Designing an antibody Fv against Lectin A

A loop tyrosine is the lone aromatic residue in this site on Lectin A from Photorhabdus laumondii subsp. laumondii. The binder is an antibody Fv that meets the site with its heavy-chain CDR loops.

Target sequence: MSDWSGSVPANAENGKSTGLILKQGDTISVVAHGWVKYGRDNVEWAAPDGPVPNNPQPSSIATLVAKIANKKFAIGNGVLHKTVPVDGELILLFNDVPGTFGDNSGEFQVEVIIESRYSPLK

Starting design: VH: QVQLVQSGAEVKKPGASVKVSCKAFGYNFNDYLVHWVRQAPGQGLEWVGWILPVIVKKRYAQKFQGRVTMTRDTSISTAYMELSRLRSDDTAVYYCARSNPDDPNNYMDYWGQGTMVTVSS VL: DIQMTQSPSSVSASVGDRVTIACQASQSISSRLNWYQQRPGKAPQLLIYKASTLQSGVPSRFSGSGSGTDFTLTINSLQPEDFATYYCQQFISGPATFGGGTKLEIK

All structures and all effects of mutations described here come from computational prediction, not measurement. Each variant is built on and compared with the working design, the best so far. Numbering is sequential along each chain and follows no antibody scheme.

1. What does heavy-chain V56G do? Prediction: it comes out ahead and becomes the working design. This CDR-H2 valine only grazes target Glu44, and glycine makes no lasting contact. The contacts do not explain the gain, though glycine may let the loop turn more easily.

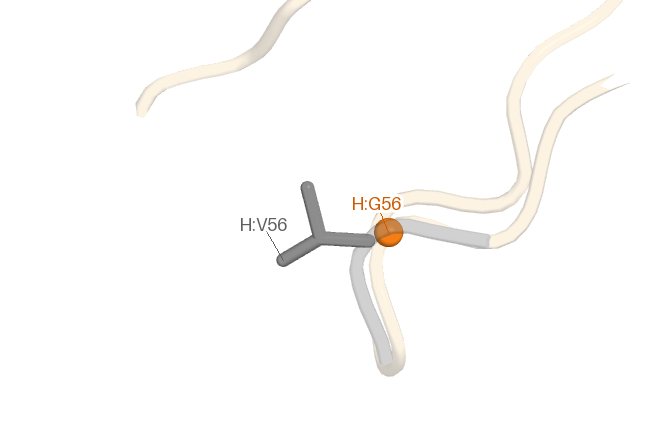
Heavy-chain V56G, with the old side chain gray and the new orange; target residues, blue in close-ups, are too distant to appear here. These views use one predicted model apiece and draw its polar contacts as dashes; the text counts only contacts that most of the models share.

2. How does heavy-chain N28M+K57Y fare? Prediction: computed binding is essentially unchanged, so neither mutation is kept. In CDR-H1, methionine loses a hydrogen bond to the target Pro58 backbone. In CDR-H2, tyrosine trades lysine's salt bridge with target Asp96 for a hydrogen bond and lies against target Tyr38, Asp96 and Val97. The binder shifts, and gains may offset losses.

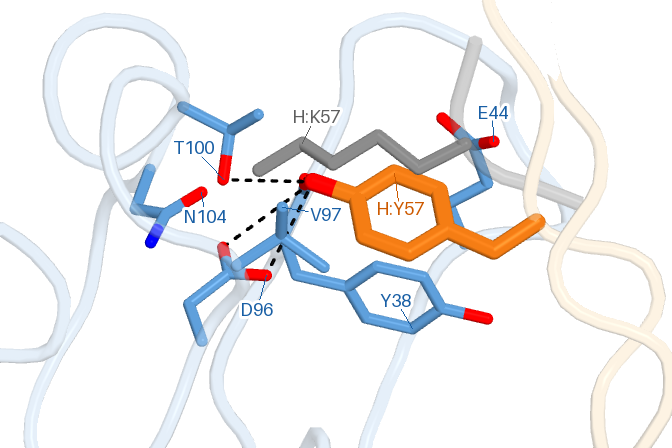
Heavy-chain K57Y with target Tyr38, Asp96, Val97 and Thr100.

3. What about heavy-chain N30L+G56V+D102L? Prediction: it finishes about level, and the working design stays. Leucine at CDR-H1 position 30 loses hydrogen bonds to target Asn55 and Gln57. At CDR-H3 position 102, a salt bridge with target Lys72 gives way to nonpolar contact with target Ile61. Since G56V undoes an earlier gain, another mutation may be compensating.

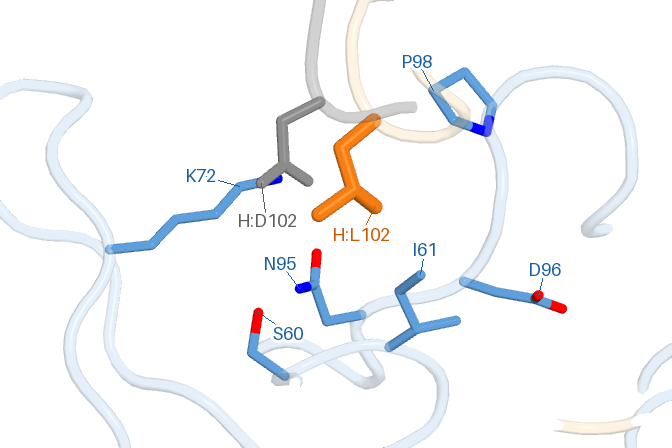
Heavy-chain D102L with target Ile61, Lys72 and Asn95.

4. What follows from heavy-chain N100D+D102L with light-chain F91Y? Prediction: modelled binding is slightly improved, and all three carry forward. Heavy-chain Leu102 rests against target Ile61 and Asn95, so nonpolar contact may adequately replace the lost salt bridge. The other positions, in CDR-H3 and CDR-L3, have no stable target contact before or after, and no single mutation can be credited.

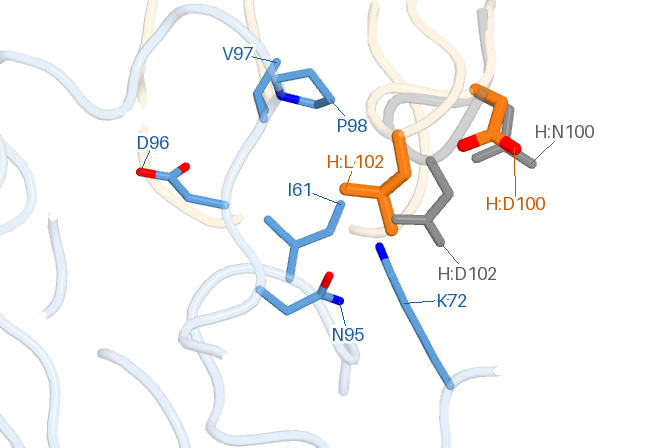
Heavy-chain N100D+D102L with target Ile61, Lys72 and Asn95.

5. How does heavy-chain K57Q+L102N compare? Prediction: it falls far behind and is discarded. No reliable bound arrangement emerges, so the new contacts are unknown. Glutamine lacks the charge that pairs with target Asp96, and asparagine is polar where leucine meets target Ile61; either could matter.

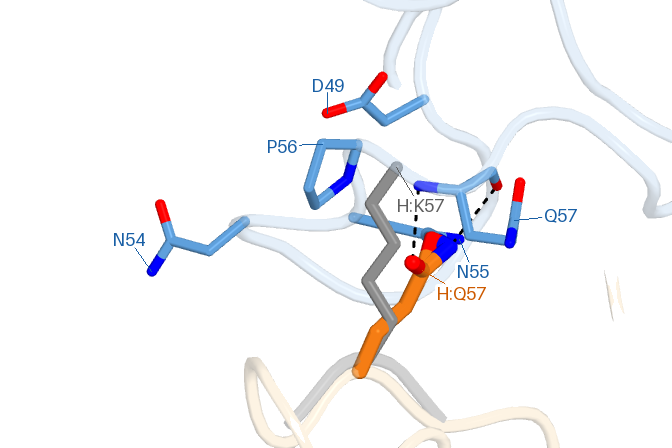
Heavy-chain K57Q, with the old binder laid onto the new pose, beside target Asp49, Asn55 and Gln57.

6. What happens with heavy-chain N30H? Prediction: it outperforms the working design in silico and replaces it. Asparagine hydrogen-bonds to the backbone of target Gln57. Histidine both bonds to and leans on that glutamine, and also bonds to the target Pro58 backbone. A polar ring probably suits this loop by supplying hydrogen bonds and contact surface together.

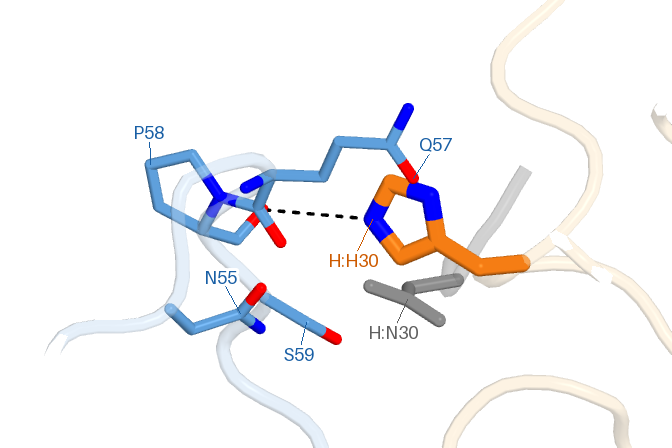
Heavy-chain N30H with target Gln57 and Pro58.

7. Where does heavy-chain H30P+I55M+K57N land? Prediction: far behind, so it is dropped. The binder cannot be placed with confidence. Plausible costs include histidine's hydrogen bonds, the fit of the CDR-H2 isoleucine against target Tyr38, and lysine's salt bridge with target Asp96, but these cannot be separated.

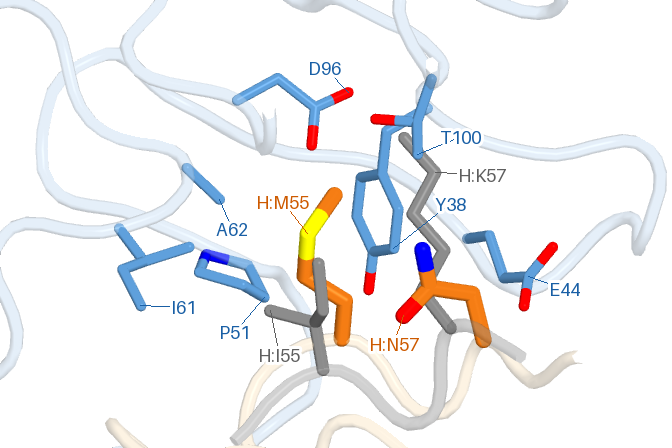
Heavy-chain I55M+K57N with target Tyr38, Asp96 and Thr100.

8. What comes of heavy-chain H30L+V54A with light-chain Y91W? Prediction: expected binding is greatly reduced, and none is kept. Leucine touches target Asn55 and Gln57 without histidine's hydrogen bonds. In CDR-H2, alanine loses valine's contact with target Ile61, while the tryptophan finds no lasting target partner. Heavy-chain Arg59 also loses its salt bridge with target Asp103. The decline cannot be assigned to one mutation.

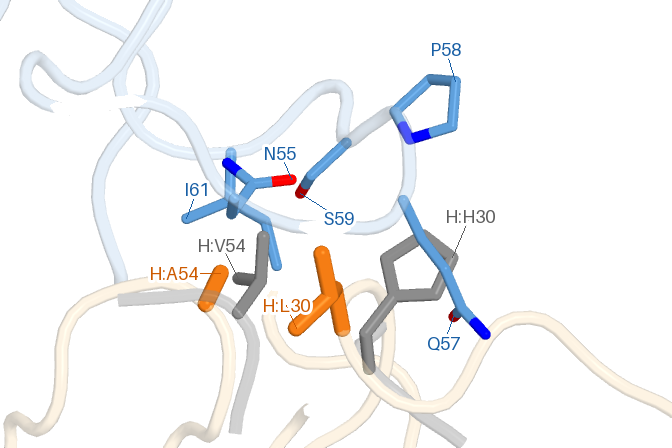
Heavy-chain H30L+V54A with target Asn55, Gln57 and Ile61.

9. How does heavy-chain H30Q+K57R perform? Prediction: it underperforms by a wide margin in silico and is set aside. Glutamine hydrogen-bonds to the target backbone at Gln57 and Pro58, and arginine preserves the salt bridge with target Asp96. Such similar contacts leave the large drop unexplained.

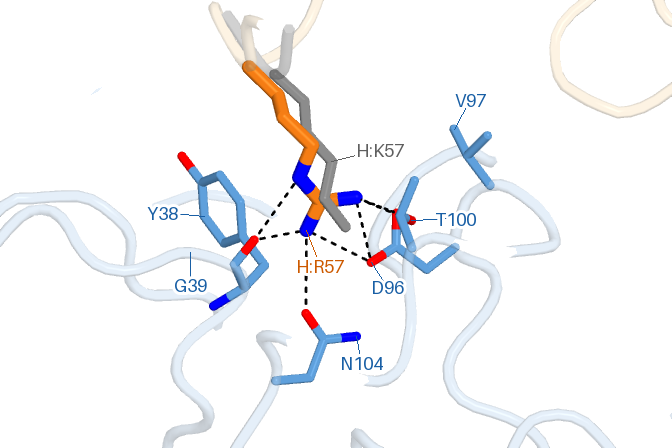
Heavy-chain K57R with target Tyr38, Asp96 and Thr100.

10. What does heavy-chain K57R do alone? Prediction: computed binding is reduced, so lysine stays. Arginine retains the bonds to target Tyr38, Asp96 and Thr100 and adds others to target Asp103 and Asn104. Contacts do not account for the loss; perhaps its broad guanidinium group fits less comfortably than lysine's compact amine.

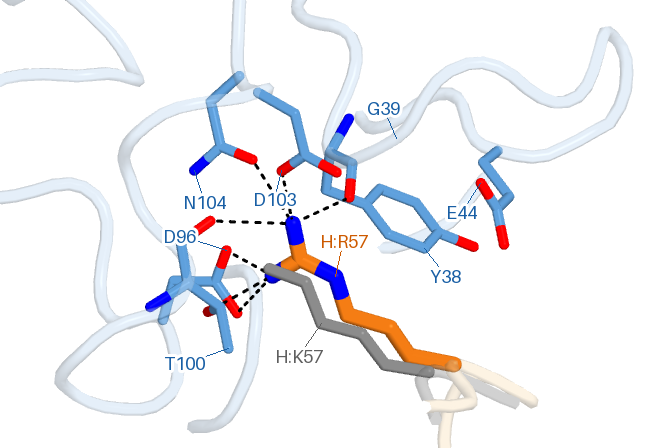
Heavy-chain K57R with target Asp96, Thr100, Asp103 and Asn104.

11. And heavy-chain H30L alone? Prediction: it comes out behind and is not adopted. Leucine still lies against target Gln57, but its side chain cannot hydrogen-bond there or to target Pro58. Heavy-chain Asp31 and Arg59 also lose their links to target Ser59 and Asp103, respectively. Bulk without polarity seems insufficient here.

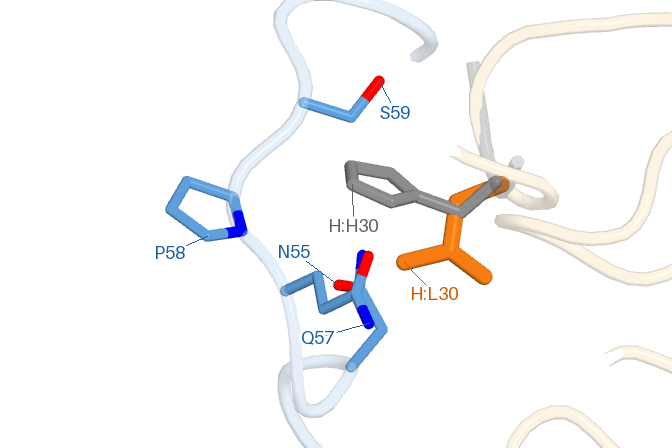
Heavy-chain H30L with target Gln57, Pro58 and Ser59.

12. What is the effect of heavy-chain H30A? Prediction: modelled binding is reduced, and histidine remains. Alanine merely brushes target Asn55 and Gln57. Heavy-chain Asn28 and the backbone of heavy-chain Phe29 pick up hydrogen bonds to the same target loop, apparently without making up for the missing ring.

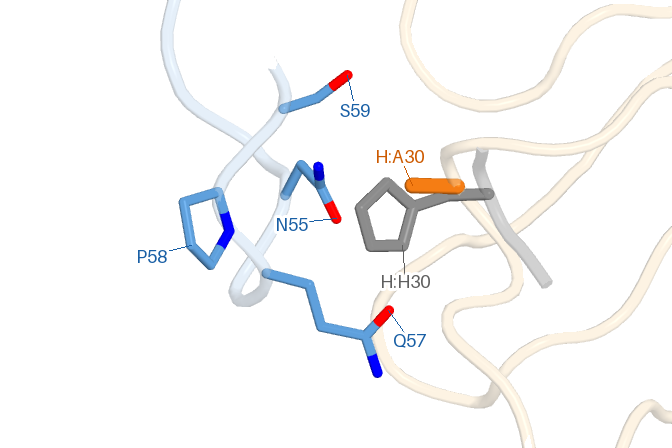
Heavy-chain H30A with target Asn55, Gln57 and Pro58.

13. How does heavy-chain D31H+L52F+V54Q turn out? Prediction: it underperforms heavily in silico and is discarded. In CDR-H1, histidine exchanges aspartate's hydrogen bond to target Ser59 for bonds to the neighbouring target backbone. In CDR-H2, phenylalanine keeps contact with target Ile61, while glutamine leaves it to bond with target Gln57 and Ser59. Three larger side chains may reseat the binder, as heavy-chain Arg59 parts from target Thr100 and Asp103.

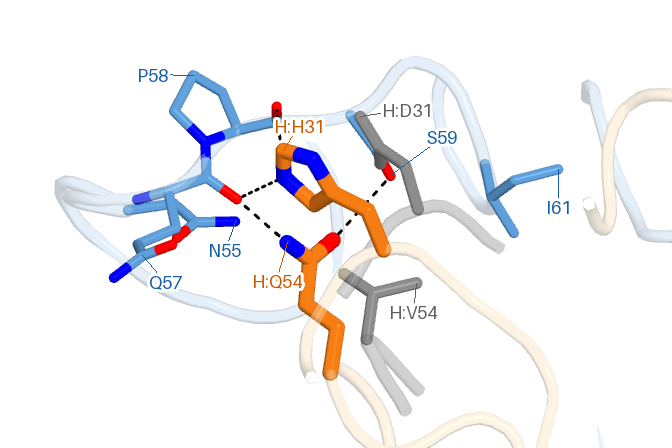
Heavy-chain D31H+V54Q with target Gln57, Ser59 and Ile61.

14. What does heavy-chain L102W bring? Prediction: it comes out behind, so leucine is retained. Leucine touches the target only lightly in the working design, whereas tryptophan presses against target Ile61, Asp96, Val97 and Pro98. However, heavy-chain His30 and Asp31 lose hydrogen bonds to target Gln57 and Ser59, suggesting that the large ring fits at CDR-H1's expense.

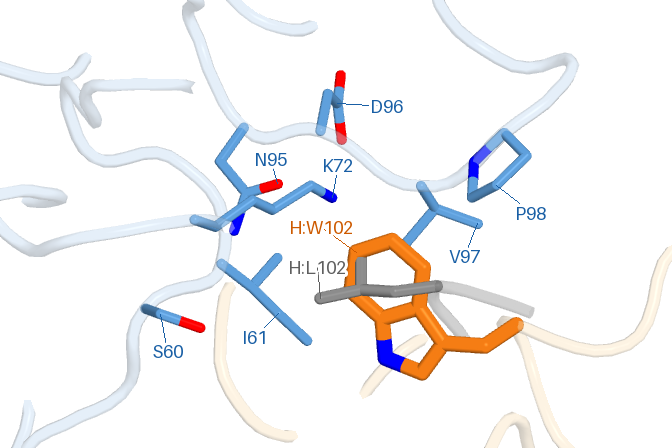
Heavy-chain L102W with target Ile61, Asp96, Val97 and Pro98.

15. How does heavy-chain L52Y fare? Prediction: expected binding is sharply reduced, and the mutation is rejected. Leucine sits against target Ile61, but tyrosine yields no trustworthy complex. Its rigid ring and hydroxyl may be too large or too polar for this spot.

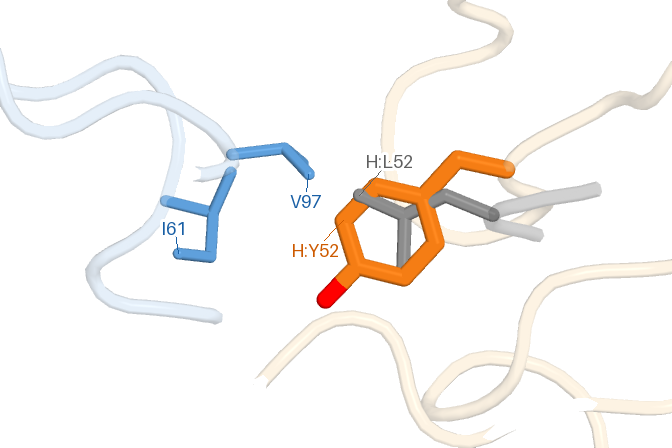
Heavy-chain L52Y with target Ile61 and Val97.

16. What happens with heavy-chain V54A+P101A? Prediction: computed binding is improved, and both are kept. Alanine at position 54 holds valine's contact with target Ile61. At CDR-H3 position 101, alanine skims target Ile61, Val97 and Pro98 just as proline does. These unchanged contacts neither explain the gain nor show which mutation supplies it.

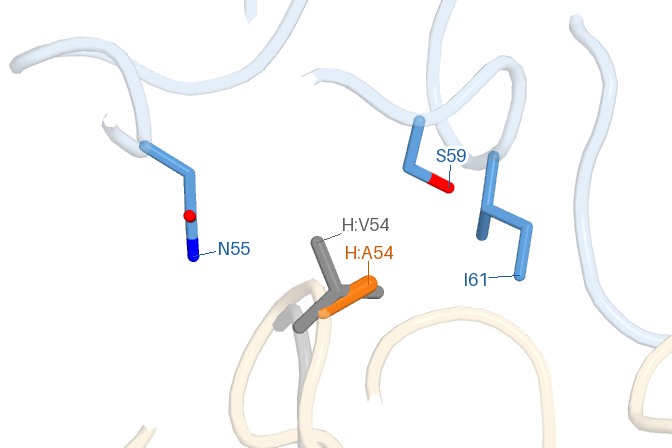
Heavy-chain V54A with target Asn55, Ser59 and Ile61.

Variant 16 is the best overall and comes out far ahead of the start in the prediction, with a confidently modelled interface. It carries heavy-chain N30H+V54A+V56G+N100D+P101A+D102L and light-chain F91Y.

Final design: VH: QVQLVQSGAEVKKPGASVKVSCKAFGYNFHDYLVHWVRQAPGQGLEWVGWILPAIGKKRYAQKFQGRVTMTRDTSISTAYMELSRLRSDDTAVYYCARSDALDPNNYMDYWGQGTMVTVSS VL: DIQMTQSPSSVSASVGDRVTIACQASQSISSRLNWYQQRPGKAPQLLIYKASTLQSGVPSRFSGSGSGTDFTLTINSLQPEDFATYYCQQYISGPATFGGGTKLEIK

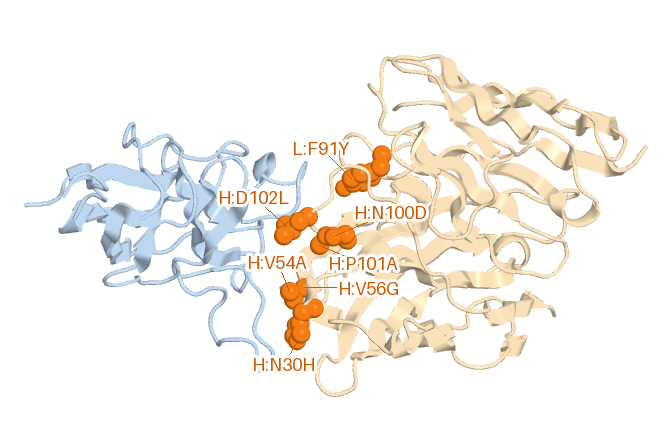
The whole final complex, with the target pale blue, the binder pale orange and side chains that differ from the start as orange spheres.

What does this target want from a binder? The predictions favor polar anchors around a compact nonpolar patch. Heavy-chain Lys57 pairs with target Asp96 and hydrogen-bonds to target Tyr38 and Thr100, while heavy-chain His30 offers a polar ring to target Gln57. Heavy-chain Leu52, Ala54, Ile55 and Leu102 gather aliphatic side chains around target Ile61. Glycine is preferred to valine at heavy-chain position 56, despite making no lasting contact.

Other contacts are modelled but never tested singly: heavy-chain Asp31 hydrogen-bonds to target Ser59, heavy-chain Arg59 pairs with target Asp103, and heavy-chain Trp50 and Pro104 rest on target Thr100 and Pro98, respectively.

On the heavy chain, the predictions disfavor leucine or alanine in place of His30, tyrosine at 52, tryptophan at 102 and even arginine at 57. Glutamine and asparagine at 57 appear only in combinations that fall far behind, while tyrosine there is tolerated in one. Extra contacts alone are a poor guide to predicted binding, so a larger side chain is best judged by what it disturbs as well as what it adds.